Engineer: The binder covers a patch where a target helix ends and runs into a loop, with short strands and other loops alongside. The target is a putative restriction endonuclease domain-containing protein from Acetobacteraceae, possibly just one domain of it.

Target sequence: MSRTTDQRMTAEAFIAWAMEQPDGTHYELADGEVIAVSPERSDHALIKFAIARRLAEAVEAAALPCTVYPDGVVVQVDDHTVYEPDALIRCGEKLPPDAVRIHDPMVIVEVLSPSTRGVDTGNKLADYFRLPSLMHYLIVRPADGRVIHHARDAEGGIGTRIHAGGAITLDPPGITVTLPAPASSGGAA

Starting minibinder, 67 residues: SEERLDIRVRIAAAIQRENGMPVDEARHRKVLASMSDEQARARLEFFARVLPKSDSAEIQRLQALLD

This is the structural model for those sequences.
């Protein structure tokens, strides 16, 4: 039982608790509220993998001092909010190998699923951009292949563009990627 | 110019070396050769901003050659 302020579960307590949970279970913390993440469909999992792979290839080809993480590593937004994005790019000095959270992502990717469609994206948008490091937040819509691209501009505001396919430029860190087309083709290479 | 490209490749390599990264001059040259002076400057400023060992005497000397 928690209250709205002083009794909210902290990020530190949440991470310790989550690491004790059975393998394959995933949780997020939204303003102190623990939220279970549903198992995903095979097509959603393939899209996440394809995105992480394409980002990693782009980062390597551009010789950038950045690391691409697939899902499984959490981002701590504040003392009461911890999310697990589907992919992220962090730039700078490598994290220690035992690090369990990231505080300074530059790019975050979320792939919509039936259980998260529409509702969580607004809250996550506001939360993620409270991180000073964040320059790009991509919301990938598997149903139609569109990508909602929120980017921090030079004045510190957030601009939004919807991509209906084609190349997306993320600068910084200075990459251009094409994300997967609509999920009608399955997992063909 | 070719001279400015060479100096920028050396800066990128020095930053990689000082931060314990593999040095990949050929890839830096390929990327930087496709950039305007403004883009190339922004790229090196980005490296310097995100990497802790980016202001050594060697790097500062190389940067001075661009001025």
């Amino acid at each position: 039982m928690s209250r709205t302020t002083d009794q909210r579960m902290t990020a530190e307590a949440f991470i310790a608790w989550a690491m004790e949970q059975p393998d394959g279970t995933h949780y997020e913390l939204a303003d102190g509220e623990v939220i279970a993440v549903s198992p995903e469909r095979s097509d959603h999992a393939l899209i996440k993998f394809a995105i992480a792979r394409r980002l990693a290839e782009a980062v390597e080809a551009a010789a950038l001092p950045c690391t691409v993480y697939p899902d499984g590593v959490v981002v701590q937004v504040d003392d009461h909010t911890v999310y697990e994005p589907d992919a992220l790019i962090r730039c700078g000095e490598k994290l220690p190998p035992d690090a369990v959270r990231i505080h300074d992502p530059m790019v975050i990717v979320e792939v919509l699923s039936p259980s998260t469609r529409g509702v969580d994206t607004g809250n996550k948008l506001a939360d993620y951009f409270r991180l000073p490091s964040l320059m790009h937040y991509l919301i990938v819509r598997p149903a139609d292949g569109r990508v909602i691209h929120h980017a921090r501009d030079a004045e510190g505001g957030i601009g939004t563009r919807i991509h209906a396919g084609g190349a997306i430029t993320l600068d910084p860190p200075g990459i251009t990627v094409t994300l997967p087309a609509p999920a009608s083709s399955g997992g063909a290479a | 110019s070719e001279e400015r490209l060479d100096i920028r490749v050396r800066i990128a390599a020095a930053i990689q070396r000082e931060n314990g990264m593999p040095v990949d001059e050929a890839r830096h040259r390929k990327v930087l050769a496709s950039m305007s002076d403004e883009q190339a400057r922004a790229r090196l400023e980005f490296f310097a901003r995100v990497l802790p060992k980016s202001d050594s005497a060697e790097i500062q000397r190389l940067q001075a050659l661009l001025d």

How do they meet?

Analyst: Every structure and binding outcome here is computed, with nothing measured. The binder's third helix lays Phe46 and Phe47 against target Leu64 and Pro65, while its Arg43 hydrogen-bonds to the nearby target backbone. Binder loop residues Met21 and Leu51 also touch Pro65, and the second helix meets target Glu60 through Ala63. This design is our first baseline.

Engineer: The first step swaps binder methionine 21 to isoleucine, arginine 27 to tyrosine and proline 52 to isoleucine. What happens?

Analyst: Predicted affinity is far lower. In the baseline, Arg27 forms a salt bridge with target Glu60, while Met21 and Pro52 touch target Pro65 and Glu93 respectively. Tyrosine cannot supply that charge, but the variant has no reliable placement, so the cause stays open.

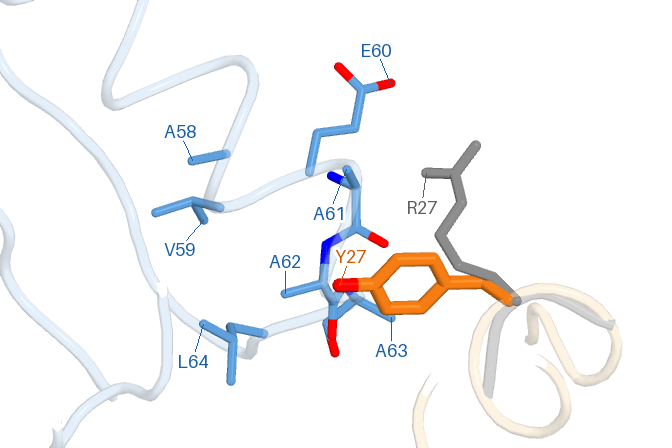
Arginine 27 to tyrosine, overlaid on the earlier pose, with the old side chain gray, the new one orange and target residues Ala58 through Leu64 blue. Dashes in these pictures mark polar contacts in a single prediction; some don't hold up in repeat predictions, and the text doesn't count them.

Engineer: What about glutamine 16 to phenylalanine with arginine 27 to lysine?

Analyst: This is predicted to bind more tightly, and both swaps enter the baseline. Gln16, in the first helix, has no steady contact, whereas Phe16 rests on target Pro65. Lys27 keeps the hydrogen bond to the backbone of target Glu60 but gives up the salt bridge. Aromatic rings pair well with proline, which may explain the gain, though neither swap is tested alone.

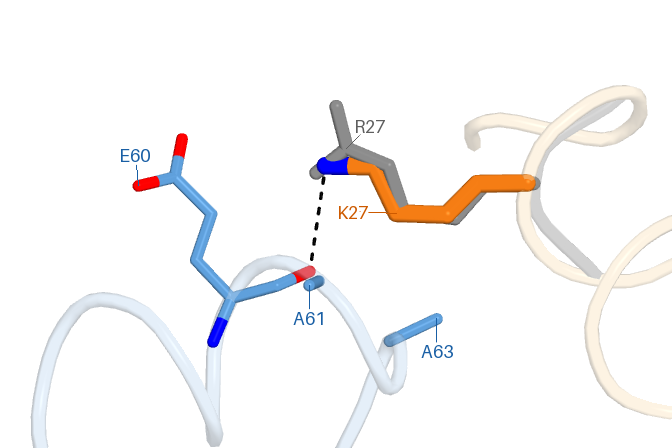
Arginine 27 to lysine, beside target Glu60, Ala61 and Ala63.

Engineer: And valine 31 to leucine, phenylalanine 47 to tyrosine and leucine 51 to phenylalanine?

Analyst: The variant is predicted to bind much more weakly. Position 31, in the second helix, shifts from target Ala62 to Ala63, Tyr47 stays on Pro65, and Phe51 adds Glu93. Binder Met21 and Lys27 lose their contacts, suggesting that the extra bulk unseats other parts of the interface.

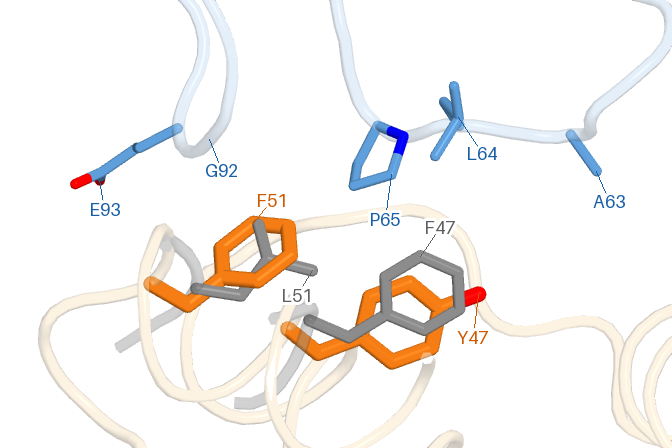
Leucine 51 to phenylalanine and phenylalanine 47 to tyrosine, near target Pro65, Gly92 and Glu93.

Engineer: Suppose we swap phenylalanine 46 to tryptophan and phenylalanine 47 to tryptophan?

Analyst: Predicted affinity falls steeply, and no dependable binding arrangement emerges. Baseline Phe46 sits against a hydrophobic cluster of target Cys91, Met106, Pro172 and Pro173, with Phe47 on Pro65. The larger rings may not fit there together.

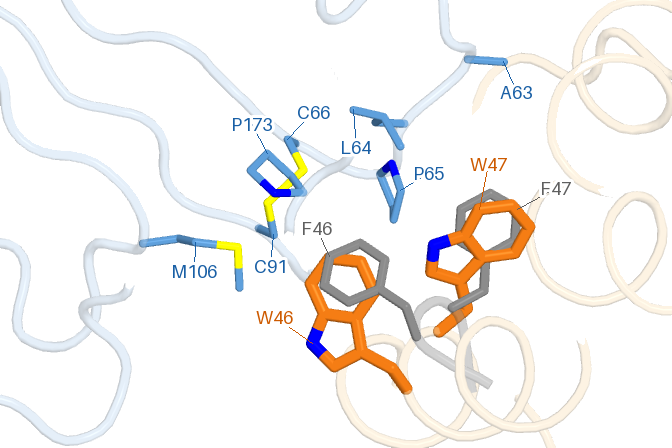
Phenylalanines 46 and 47 to tryptophan, with target Pro65, Cys91, Met106 and Pro173.

Engineer: How do arginine 10 to glutamine, methionine 21 to tyrosine and histidine 28 to phenylalanine fare?

Analyst: Predicted affinity is higher, and all three join the baseline. Tyr21 keeps methionine's contact with target Pro65, adds Lys94, and hydrogen-bonds to the backbone of Pro65 and Gly92. Phe28 touches target Ala63 as histidine does, and position 10 stays off the interface. Binder Arg43 also trades its backbone bond at target Ala63 for one at Gly174. Tyrosine's ring and hydroxyl offer a plausible explanation, but their share isn't isolated.

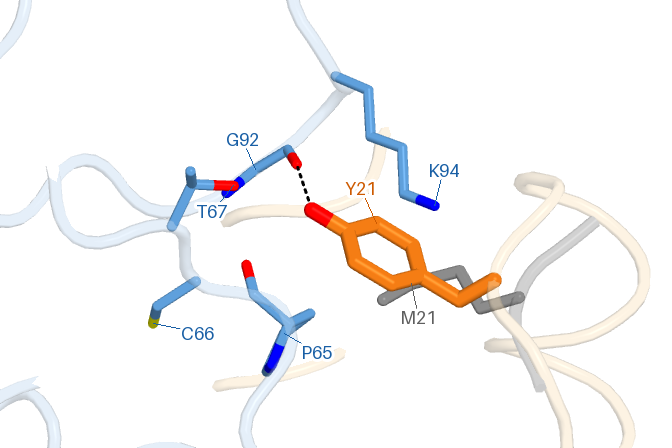
Methionine 21 to tyrosine, among target Pro65, Gly92 and Lys94.

Engineer: Next, valine 31 to tyrosine and leucine 51 to methionine?

Analyst: Much weaker binding is predicted. Position 31 still meets target Ala62, and position 51 still meets Pro65 and Gly92, so the contacts don't explain the drop.

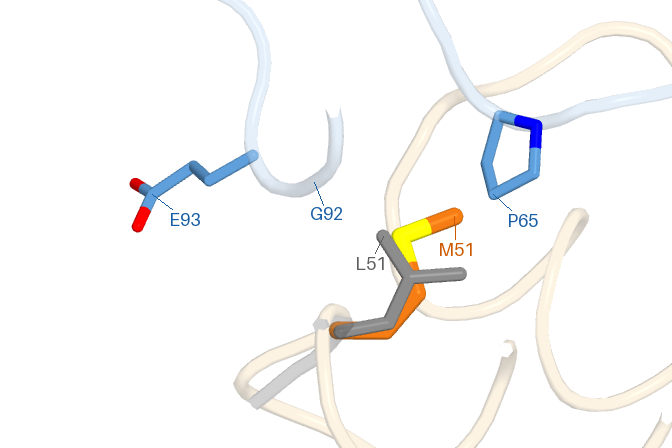
Leucine 51 to methionine, beside target Pro65, Gly92 and Glu93.

Engineer: What comes of phenylalanine 46 to methionine with proline 52 to glutamine?

Analyst: Predicted affinity is far lower. Phe46 spans target Leu64, Cys91, Met106, Pro172 and Pro173, but Met46 retains only Pro173. Gln52 keeps proline's contact with target Glu93. A flexible chain probably covers this hydrophobic cluster less well than a flat ring.

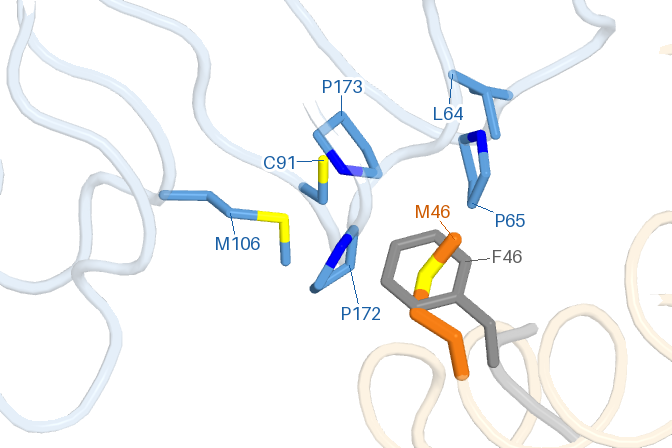
Phenylalanine 46 to methionine, with target Leu64, Cys91, Met106, Pro172 and Pro173.

Engineer: Take phenylalanine 28 to tryptophan, phenylalanine 46 to isoleucine and leucine 51 to isoleucine.

Analyst: That design is predicted to bind far more weakly, and its position on the target is uncertain. The baseline residues cover target Ala63, the hydrophobic cluster, and Pro65 with Gly92. All the replacements are hydrophobic too, so shape seems to matter.

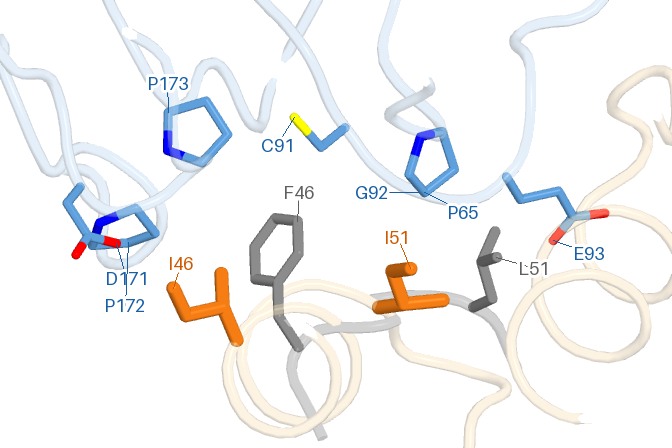
Phenylalanine 46 and leucine 51 to isoleucine, near target Pro65, Cys91, Gly92 and Pro173.

Engineer: How about phenylalanine 16 to tyrosine, tyrosine 21 to methionine and phenylalanine 47 to tyrosine?

Analyst: Predicted affinity is lower. Tyr16 and Tyr47 each hydrogen-bond to the backbone of target Ala63, but position 16 loses the baseline's contact with Leu64, and Met21 lacks the bonds to Pro65 and Gly92. The new bonds apparently don't repay those losses.

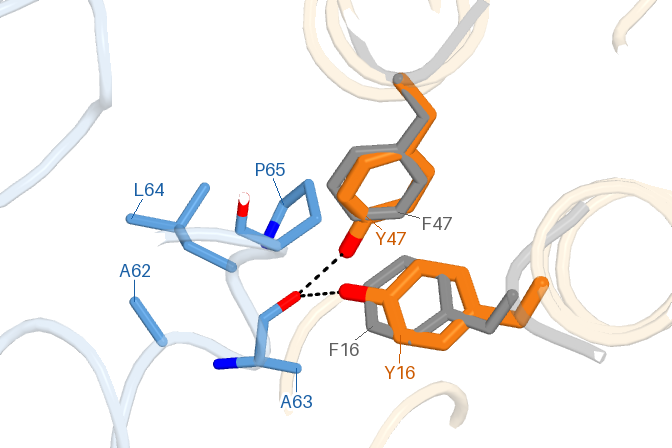
Phenylalanines 47 and 16 to tyrosine, beside target Ala62 through Pro65.

Engineer: And phenylalanine 16 to isoleucine with lysine 27 to asparagine?

Analyst: Binding is predicted to be much weaker. Ile16 keeps target Pro65 but loses Leu64, and Asn27 keeps the Glu60 backbone bond but leaves Ala63. Binder Tyr21 also loses its bond to Pro65, so shortening these side chains may disturb the surrounding fit.

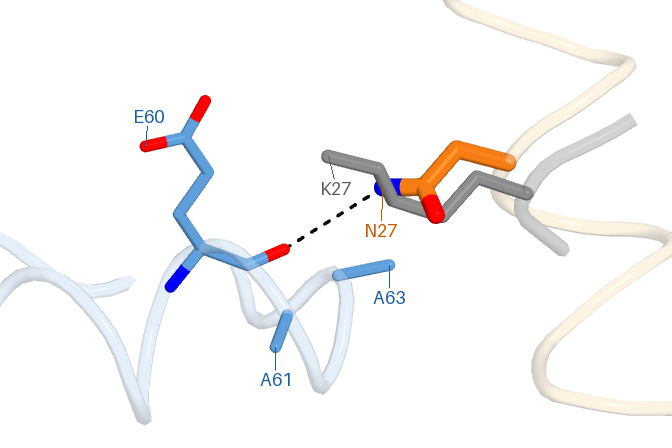
Lysine 27 to asparagine, with target Glu60, Ala61 and Ala63.

Engineer: What follows from tyrosine 21 to methionine, serine 34 to asparagine and phenylalanine 47 to tyrosine?

Analyst: It is predicted to bind more weakly. Met21 keeps only the packing against target Pro65, and position 34 has no steady contact either way. Tyr47 bonds to the backbone of target Ala63, while binder Phe16 slips off Leu64. Again, a hydroxyl at 47 seems not to make up for losing Tyr21.

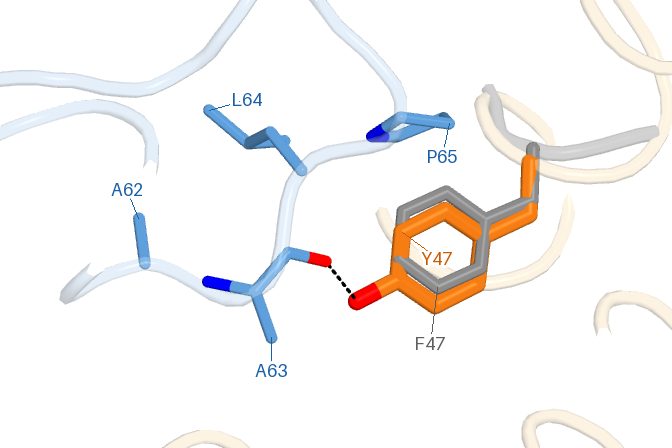
Phenylalanine 47 to tyrosine, next to target Ala62 through Pro65.

Engineer: Now phenylalanine 16 to leucine and proline 22 to glutamine?

Analyst: Predicted affinity drops sharply. Leu16 reaches target Pro65 but no longer Leu64, and Gln22 loses proline's faint contact with Lys94. Binder Lys27 moves from target Ala63 to Ala61. Either the missing aromatic ring or a floppier binder loop could be responsible.

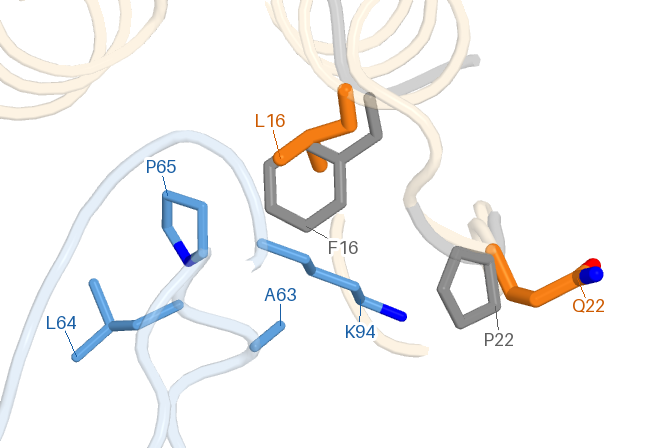
Phenylalanine 16 to leucine and proline 22 to glutamine, near target Leu64, Pro65 and Lys94.

Engineer: Consider glycine 20 to glutamine, phenylalanine 46 to isoleucine and phenylalanine 47 to tyrosine.

Analyst: The prediction is far weaker binding. Ile46 only grazes target Leu64, Asp171 and Pro173, and loop position 20 loses its slight touch on Lys94. Tyr47 gains its Ala63 bond as binder Phe16 leaves Leu64. Poor coverage of the hydrophobic cluster is a likely contributor.

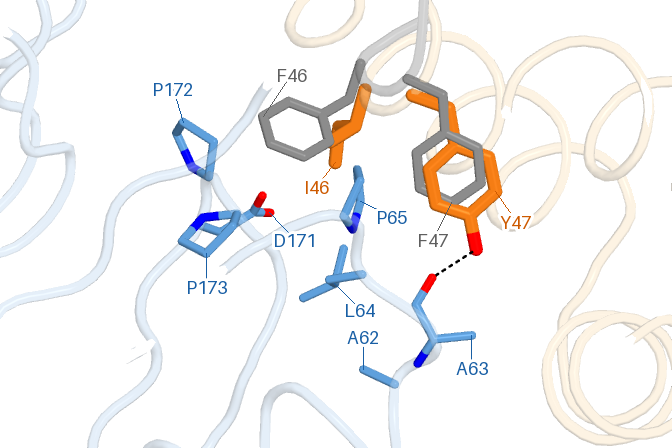
Phenylalanine 46 to isoleucine and phenylalanine 47 to tyrosine, with target Ala63, Leu64, Asp171 and Pro173.

Engineer: What of phenylalanine 16 to tyrosine plus leucine 51 to glutamine?

Analyst: Predicted affinity is much lower. Tyr16 exchanges contact with target Leu64 for a backbone bond at Ala63, while Gln51 holds Pro65 but loses Gly92. Both swaps put polar groups on a largely nonpolar surface, where shedding water may cost more than it returns.

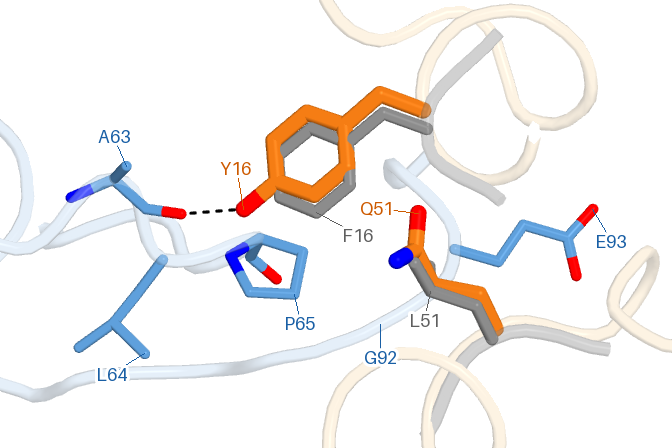
Phenylalanine 16 to tyrosine and leucine 51 to glutamine, beside target Ala63, Pro65 and Gly92.

Engineer: And phenylalanine 16 to leucine with leucine 51 to alanine?

Analyst: This variant is predicted to bind much more weakly. Leu16 loses target Leu64, and Ala51 leaves Pro65 and scarcely reaches Gly92. Binder Tyr21 and Val50 gain some packing, but Lys27 leaves target Ala63 and Arg43 loses its Ala62 bond. The smaller side chains probably leave the target loop poorly enclosed.

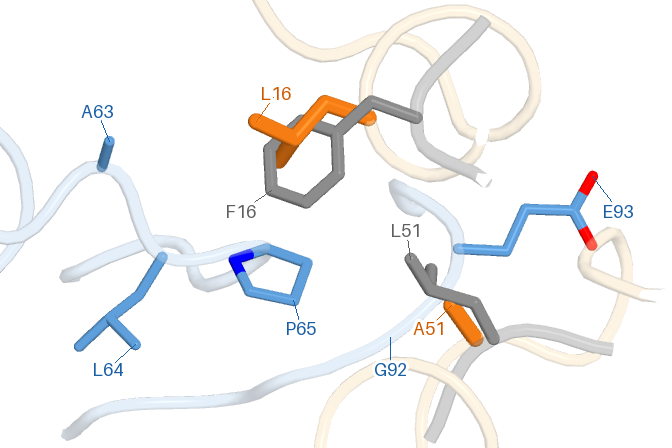
Phenylalanine 16 to leucine and leucine 51 to alanine, near target Leu64, Pro65 and Gly92.

Engineer: How does a step with tyrosine 21 to methionine, phenylalanine 47 to tyrosine and leucine 51 to phenylalanine turn out?

Analyst: There is a large fall in predicted affinity. Met21 loses tyrosine's bonds and only brushes target Pro65. Tyr47 bonds to Ala63, but it and binder Phe16 both lose Leu64. Phe51 keeps leucine's partners, yet the earlier steps sharing the other two swaps suffer less, which hints that its bulk adds a penalty.

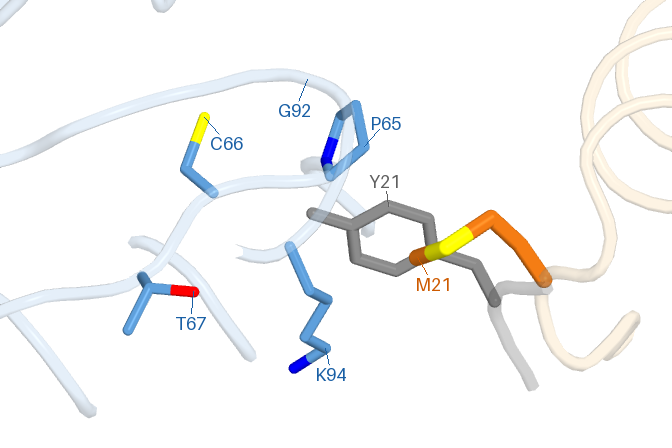
Tyrosine 21 to methionine, among target Pro65, Gly92 and Lys94.

Engineer: What about phenylalanine 16 to asparagine, tyrosine 21 to methionine and aspartate 55 to glutamate?

Analyst: Predicted affinity is lower. Asn16 loses target Leu64, Met21 touches Pro65, Cys66 and Lys94 without hydrogen bonds, and loop position 55 stays out of contact. Binder Phe46 and Arg43 lose some contacts, while Ile15 and Asn19 pick up target Pro65 and Gly92. Those gains might cushion the loss.

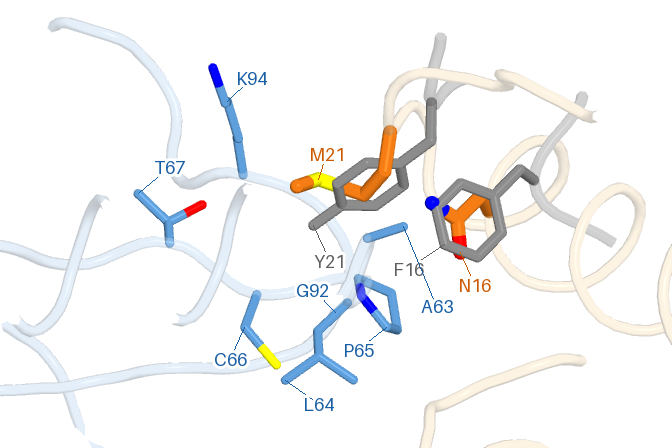
Tyrosine 21 to methionine and phenylalanine 16 to asparagine, with target Leu64, Pro65, Cys66 and Lys94.

Engineer: Which design comes out best?

Analyst: The baseline from the fifth step, which is predicted to bind far more tightly than the start. It carries Gln10, Phe16, Tyr21, Lys27 and Phe28.

Its sequence: SEERLDIRVQIAAAIFRENGYPVDEAKFRKVLASMSDEQARARLEFFARVLPKSDSAEIQRLQALLD

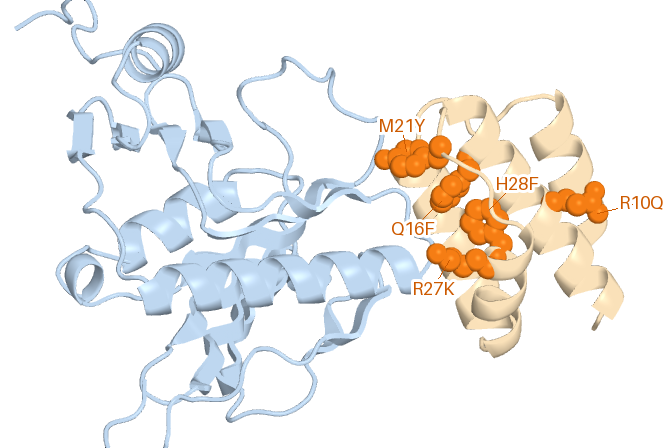
The whole final complex, with the target pale blue, the binder pale orange and side chains that differ from the start as orange spheres.

Engineer: So what does this target want from a binder?

Analyst: The predictions favor close nonpolar packing around target Leu64 and Pro65, supplied by binder Phe16, Phe47 and Leu51, with Phe46 covering the target's Cys91, Met106, Pro172 and Pro173. Around that core, they favor hydrogen bonds to the target backbone: tyrosine at 21 for Pro65 and Gly92, and long donors such as Lys27 for Glu60 and Arg43 for Ala62 and Gly174. Binder Phe28 and Val31 cover the alanines at the end of the target helix.

Because the swaps come in groups, each preference is an inference. Still, the predictions argue against replacing Phe46 or Leu51, even with other hydrophobic residues, and against giving up Phe16 or Tyr21, enlarging Val31, or adding hydroxyls at 16 and 47 for the sake of another hydrogen bond.